Student: The target is FliS, a flagellar secretion chaperone from Alphaproteobacteria. Its sequence is: MVNSQYIDAYKKTEQSSNSVISSHEIVRTLMKELVNSMEKIVLDIQDERKRKQDNFLPYNALEEKYARQKSKNLSKSLSIIYGLQTSLDFEKALDIANNLFQLYEYCRHEIIRGFSQKIENGIIKAIDVINQIMEGWQEIPSLEK

The starting design is a minibinder of 69 residues: MDAFEAWLRRARSPEELRRFLERYYEVSERFDRRRLDEEGASPEEKEAYFRLFRRVHRLFIEDVEELLA

The two are predicted to dock like this:
């Protein structure tokens, strides 16, 4: 099991004197927010498909504002992936950091492709990838004696 | 959103982060082009992909610039 190696793949956060938040907690929170944001993209794609199957497409000047709001979840997902990738420490744990970097690149590519094509299959796979990483991450307790 | 903003504020100077993001997205564009070529994407599919890629990239940089101002 390589779960403890995941912690070593991320740069340690420089903590001030009162810091109780570890790199483990920061990365875990980013992964949770990433999954939530990707799930919203999937739901938006599925909802749009249902509306098109019902053959209802109102032409409305407000559709541009609605489309921009939909793309905010895409922007957030990609920003979080960028944060996860830039937090990797290739000097400390080269092999694990490279593996995680490529898994994040896979997710980033599938999110953009799925959003562009309005087909959620790749995004669902990317969610599964992040959930698997997060499962290994959560098995590493942040317990202190 | 809040966790990402907290991480962003702790990472680097705002100017260094923007410059790093621009360079990082250039690398990511080359990676995505290679994958699209390997997947046999049509020219139309690649154009749609990169139009979205650039739009989202610009929106993210604008968000960073707002946080830096």
């Amino acid at each position: 099991m390589v779960n403890s190696q995941y912690i070593d793949a991320y740069k340690k956060t420089e903590q001030s004197s009162n810091s109780v938040i570890s790199s483990h907690e920061i990365v875990r929170t980013l992964m949770k927010e990433l999954v939530n944001s990707m799930e919203k993209i999937v739901l938006d794609i599925q909802d749009e498909r249902k509306r098109k199957q019902d053959n209802f497409l109102p032409y409305n000047a407000l559709e541009e504002k609605y489309a921009r709001q939909k793309s905010k979840n895409l922007s957030k997902s990609l920003s979080i992936i960028y944060g996860l990738q830039t937090s990797l420490d290739f000097e400390k744990a080269l092999d694990i950091a490279n593996n995680l970097f490529q898994l994040y690149e896979y997710c980033r590519h599938e999110i953009i492709r799925g959003f562009s094509q309005k087909i959620e299959n790749g995004i669902i796979k990317a969610i599964d990838v992040i959930n698997q990483i997060m499962e290994g991450w959560q098995e590493i307790p942040s317990l202190e004696k | 959103m809040d966790a990402f903003e907290a991480w962003l504020r702790r990472a680097r100077s705002p100017e260094e982060l923007r410059r790093f993001l621009e360079r990082y997205y250039e690398v990511s564009e080359r990676f995505d082009r290679r994958r699209l070529d390997e997947e046999g994407a049509s020219p139309e599919e690649k154009e749609a992909y990169f139009r979205l890629f650039r739009r989202v990239h610009r929106l993210f940089i604008e968000d960073v610039e707002e946080l830096l101002a």

What is the site like?

Tutor: It is mostly helical. FliS offers hydrophobic side chains such as Leu30, Phe101 and Ile112, alongside polar and charged ones such as Glu105, Arg108, His109 and Arg113. All structures and binding effects here are computed predictions, not experimental measurements.

Student: Each round alters the running best, initially the starting binder. What comes of isoleucine in place of Glu39, in helix 2?

Tutor: Predicted affinity falls. The substitution trades a charge for a branched hydrocarbon, but neither version can be placed reliably on FliS, so no contacts explain the loss.

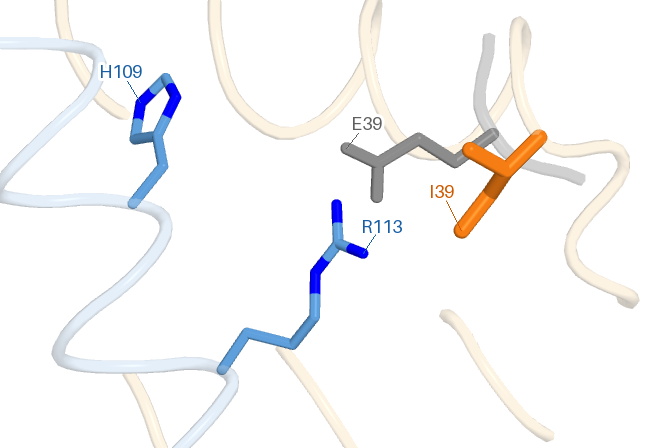
Isoleucine in place of Glu39 near target His109 and Arg113, with the old side chain gray, the new one orange and target residues blue. Here and below, any dashes link polar atoms that lie close in one sampled model; the text goes by what most predictions agree on, which may be fewer bonds.

Student: And phenylalanine in place of Leu21, in the same helix?

Tutor: The modelled interaction is essentially unchanged. The side chain becomes larger and aromatic, the binder's placement stays uncertain, and Leu21 is kept.

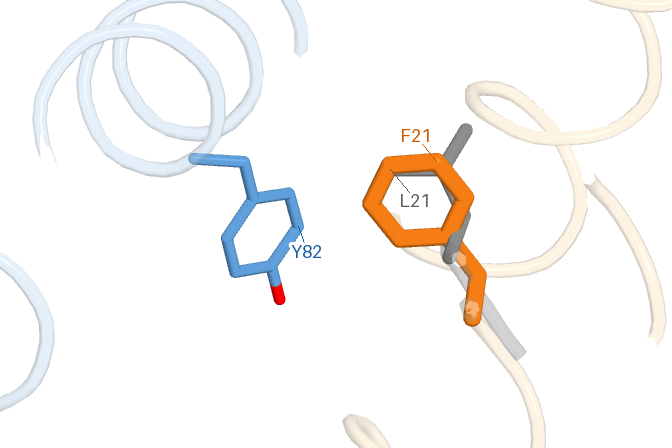
Phenylalanine in place of Leu21, with target Tyr82.

Student: What about valine in place of Ser28, also in helix 2?

Tutor: That design is predicted to bind more weakly. Valine has no hydroxyl for hydrogen bonding, but without a dependable arrangement before or after, the cause stays open.

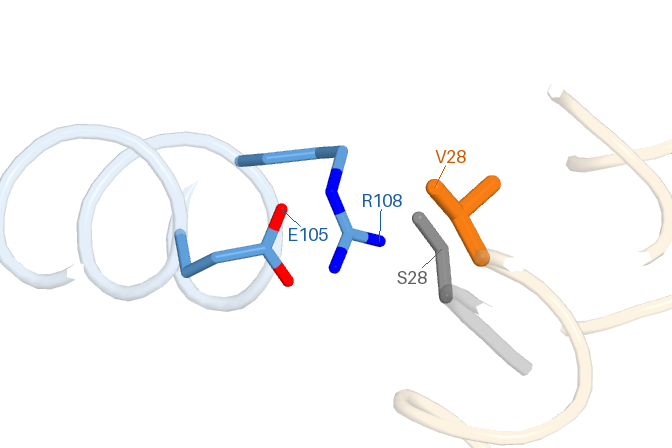
Valine in place of Ser28, with target Glu105 and Arg108.

Student: Suppose helix 1 has leucine in place of Phe4, and helix 2 has valine in place of Glu39.

Tutor: The modelled interaction gets weaker, with no trustworthy contacts to say why. Both rounds replacing Glu39 fare worse, although here either substitution could be responsible.

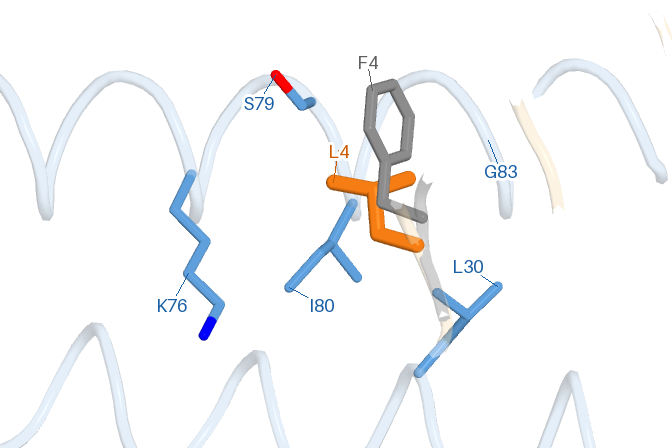
Leucine in place of Phe4, with target Leu30, Ser79 and Ile80.

Student: How about histidine in place of Trp7 and glutamate in place of Arg10, both in helix 1?

Tutor: Predicted affinity stays about level. Shrinking one aromatic side chain and reversing a charge leaves the binder's position unresolved, and neither is retained.

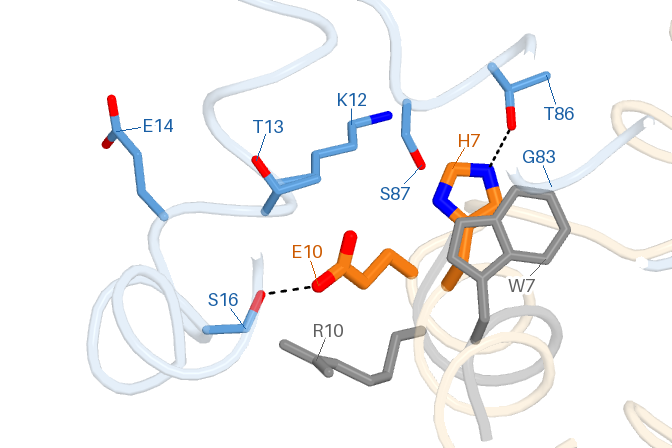
Histidine in place of Trp7 and glutamate in place of Arg10, with target Lys12, Thr13, Thr86 and Ser87.

Student: What follows from tyrosine in place of Phe4, with isoleucine in place of Phe53 in helix 3?

Tutor: Predicted affinity falls. One position gains a hydroxyl and the other loses its ring, but the complex is too uncertain to blame either.

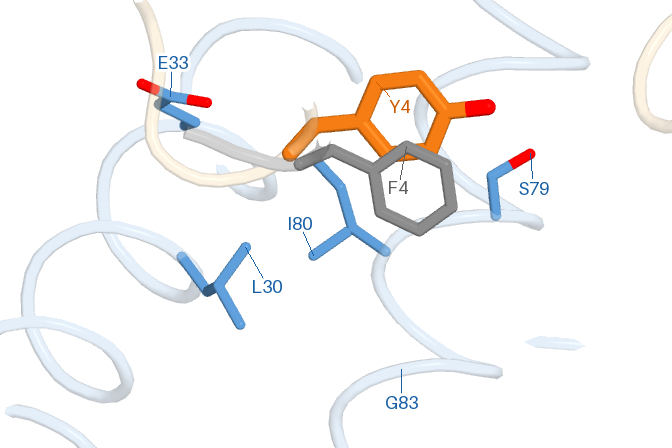
Tyrosine in place of Phe4, with target Leu30, Glu33 and Ser79.

Student: And threonine in place of Phe20 with glutamate in place of Phe31, in helix 2?

Tutor: There is little change in predicted affinity. Neither design has a settled position on FliS, so this says little about what those rings could do at an interface. The starting design remains the running best.

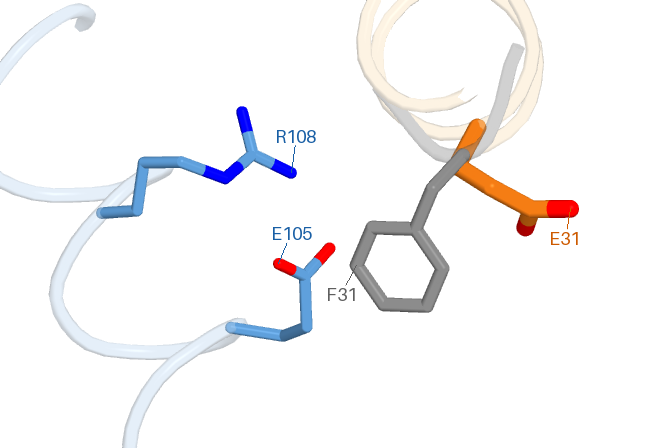
Glutamate in place of Phe31, with target Glu105 and Arg108.

Student: What if histidine in place of Trp7 comes with asparagine in place of Arg35, in helix 2?

Tutor: It is predicted to bind about as tightly as before. This variant can be placed, with His7 grazing target Thr86 and Asn35 resting against target His109, but it is not carried forward.

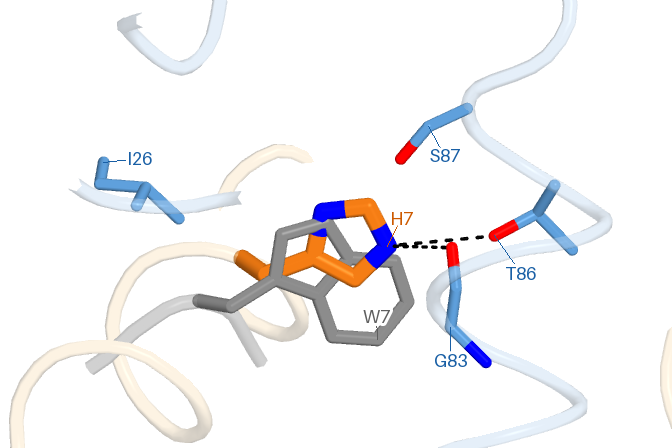
Histidine in place of Trp7, with target Gly83, Thr86 and Ser87.

Student: What does histidine in place of Tyr49 do, in helix 3?

Tutor: The modelled interaction gets stronger, making this the running best. Where the starting design has no reliable placement, His49 now lies against target Ile112 and Arg113. A smaller polar ring may suit a spot that combines hydrocarbon surface with charge.

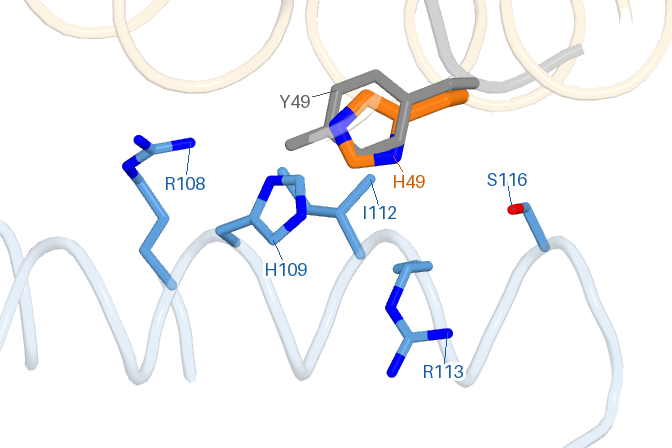
Histidine in place of Tyr49, with target His109, Ile112 and Arg113.

Student: With His49 kept, how does lysine in place of Arg10 fare?

Tutor: Predicted affinity holds roughly steady. Arg10 leans on target Thr13, whereas lysine, also positive, only brushes it. That contact seems to contribute little, and arginine stays.

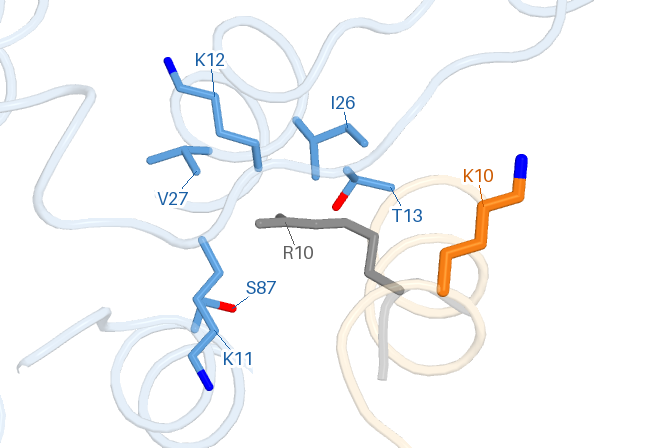
Lysine in place of Arg10, with target Lys12 and Thr13.

Student: What about phenylalanine in place of Val27 in helix 2, plus aspartate in place of Ala41 in a loop?

Tutor: Predicted affinity rises sharply, and both join the running best. Neither old residue has a consistent partner on FliS. Now Phe27 reaches target Phe101 and Glu105, while Asp41 forms a salt bridge with target Arg113 and a hydrogen bond to target Gln117. Added aromatic packing and charge pairing plausibly outweigh the lost packing between binder Tyr24 and target Arg108, though their shares cannot be separated.

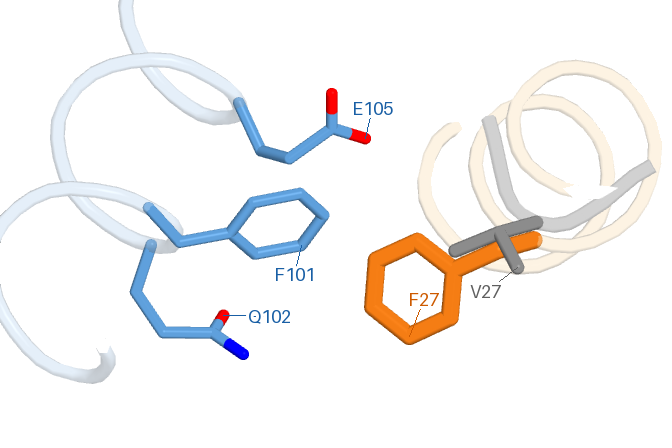
Phenylalanine in place of Val27, with target Phe101, Gln102 and Glu105.

Student: And tyrosine in place of Asp32, in helix 2?

Tutor: That variant is predicted to bind far more weakly. Asp32 makes a salt bridge with target Arg108, and both touches and hydrogen bonds to target His109. With tyrosine, the whole binder loses its reliable placement, perhaps through lost charge, added bulk or both.

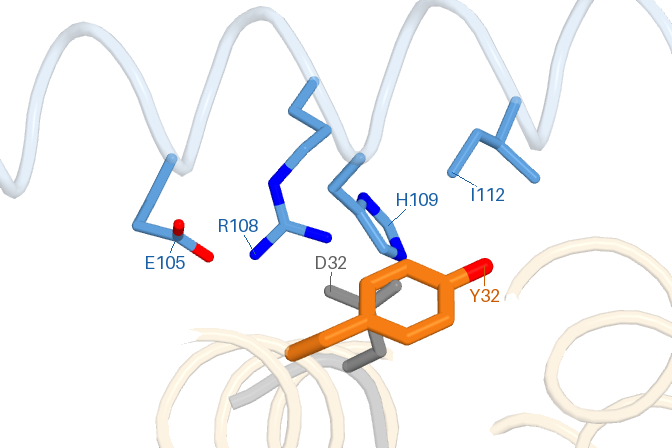
Tyrosine in place of Asp32, with target Arg108 and His109.

Student: Then what about glutamate in place of Asp32?

Tutor: The modelled interaction again gets much weaker, and the placement is again uncertain. Glutamate keeps the charge and adds just one methylene, so charge alone is insufficient. Aspartate's short reach probably lets it engage target Arg108 and His109 together. Asp32 stays.

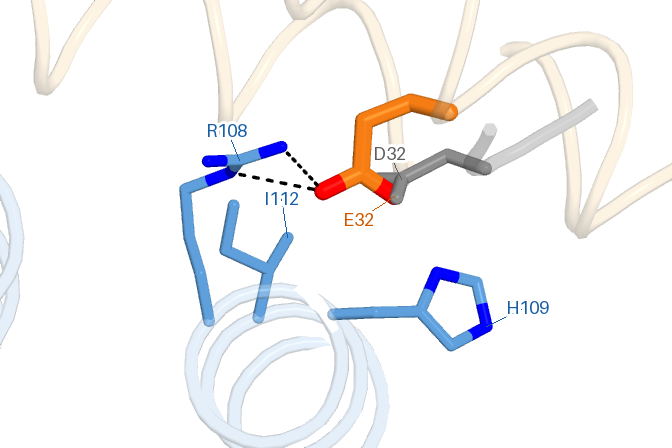
Glutamate in place of Asp32, with target Arg108, His109 and Ile112.

Student: What happens with methionine in place of Trp7 and tyrosine in place of Phe31?

Tutor: This design is predicted to bind more tightly and becomes the running best. Trp7 lies against target Gly83, Thr86 and Ser87, hydrogen bonding to the Gly83 backbone and to Ser87. Met7 gives up those bonds but nestles among target Ile26, Val27, Leu30, Leu84 and Ser87, suggesting that a flexible nonpolar chain suits this largely hydrophobic patch. Binder Arg10 also gains hydrogen bonds to target Ser17 and the target Ile21 backbone, and binder Ala11 meets target Ser87.

Tyr31 keeps phenylalanine's contacts with target Glu105, Tyr106 and His109. More changes around position 7, but neither substitution appears alone, so neither can take the credit.

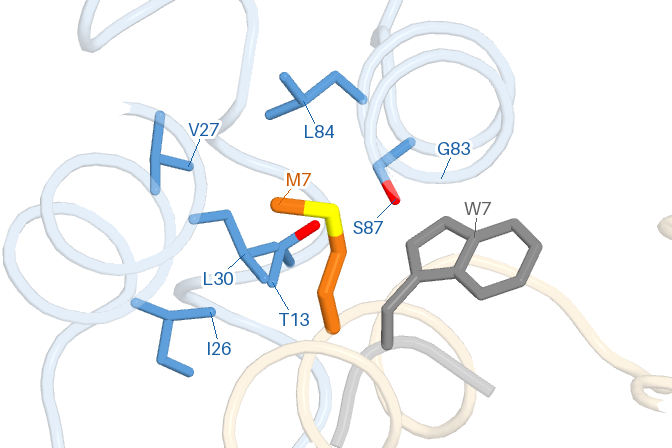
Methionine in place of Trp7, with target Ile26, Val27, Leu30 and Leu84.

Student: How about aspartate in place of Ala3 in helix 1, with glutamate in place of Tyr31?

Tutor: Predicted affinity falls steeply, and both are discarded. Ala3 sits against target Leu30, whereas Asp3 only skims target Thr29. Of the ring's contacts, Glu31 retains just a faint one with target Glu105, another acid. Binder Met7 also slips away from target Val27 and Leu84, and binder Asp32 ends up near the like charge of target Glu105.

Lost packing and repulsion are plausible causes, with either substitution contributing. The earlier pair containing Glu31 makes little difference, perhaps because there is no settled interface to lose at that stage.

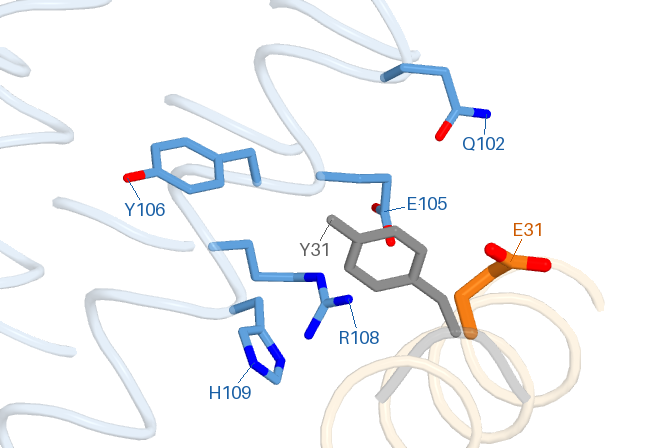
Glutamate in place of Tyr31, with target Glu105, Tyr106 and His109.

Student: And histidine in place of Ala48, in helix 3?

Tutor: The modelled interaction stays much the same, so Ala48 remains. Alanine scarcely reaches target Ser116, while histidine rests against it and adds a hydrogen bond. However, binder Leu52 loses contact with target Leu74 and Ile112, and binder Arg10 trades its hydrogen bond to target Ser17 for packing nearby. Gains and losses may cancel.

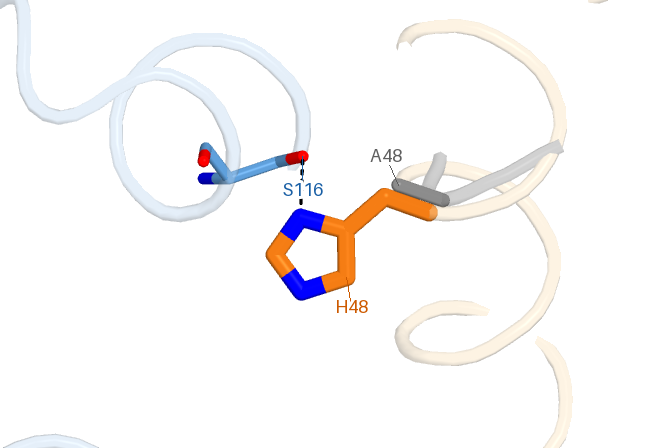
Histidine in place of Ala48, with target Ser116.

Student: What comes of lysine in place of Tyr24, in helix 2?

Tutor: Predicted affinity rises, giving a new running best. Tyr24 lies against target Tyr82, Gln85, Phe101 and Glu105, with hydrogen bonds to target Gln85, Glu105 and Arg108. Lys24 keeps the Tyr82 and Gln85 interactions and forms a salt bridge with Glu105, though it sits near the positive Arg108. Meanwhile, binder Phe20 gains contact with target Phe90 and Phe101, and binder Leu21 with target Tyr82. The charge pair may help, and the slimmer chain may let its neighbours settle closer.

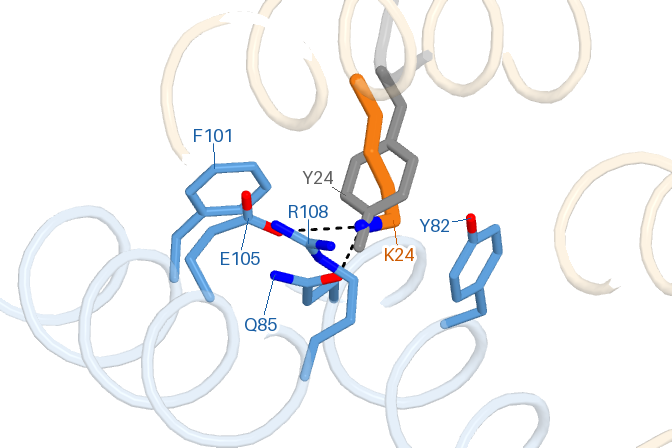
Lysine in place of Tyr24, with target Tyr82, Gln85, Glu105 and Arg108.

Student: Which design is best overall?

Tutor: That one, which carries Met7, Lys24, Phe27, Tyr31, Asp41 and His49. It is predicted to bind far more tightly than the start, with a confidently modelled interface. Its sequence is: MDAFEAMLRRARSPEELRRFLERKYEFSERYDRRRLDEEGDSPEEKEAHFRLFRRVHRLFIEDVEELLA

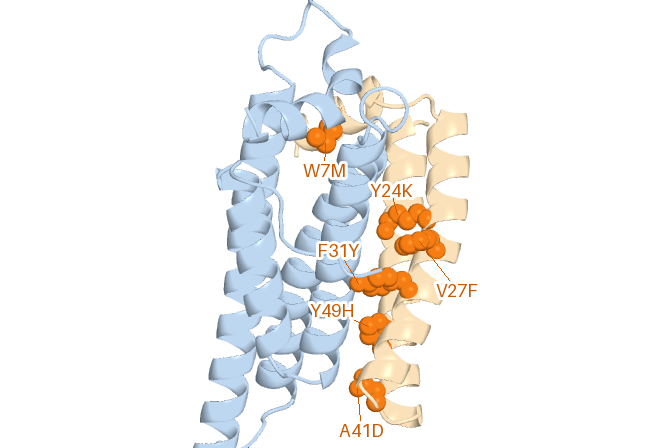
The whole final complex, with the target pale blue, the binder pale orange and side chains that differ from the start as orange spheres.

Student: So what does this target want from a binder?

Tutor: The predictions favor hydrophobic packing combined with precisely placed charges. Single substitutions give the clearest evidence: a short acid at binder position 32 for target Arg108 and His109, histidine at 49 against target Ile112 and Arg113, and lysine at 24 for target Gln85 and Glu105. Paired substitutions support a flexible nonpolar chain at 7 for the patch around target Leu30, aromatic rings at 27 and 31 along the target helix from Phe101 to His109, and aspartate at 41 for target Arg113 and Gln117.

They argue against lengthening or enlarging Asp32, and against introducing acids at binder positions 3 and 31 together. More tentatively, since those rounds lack a reliable structure, they favor keeping binder Ser28 and Glu39 over branched hydrophobic replacements. In the final model, these two make polar contacts with target Glu105 and Arg113, respectively.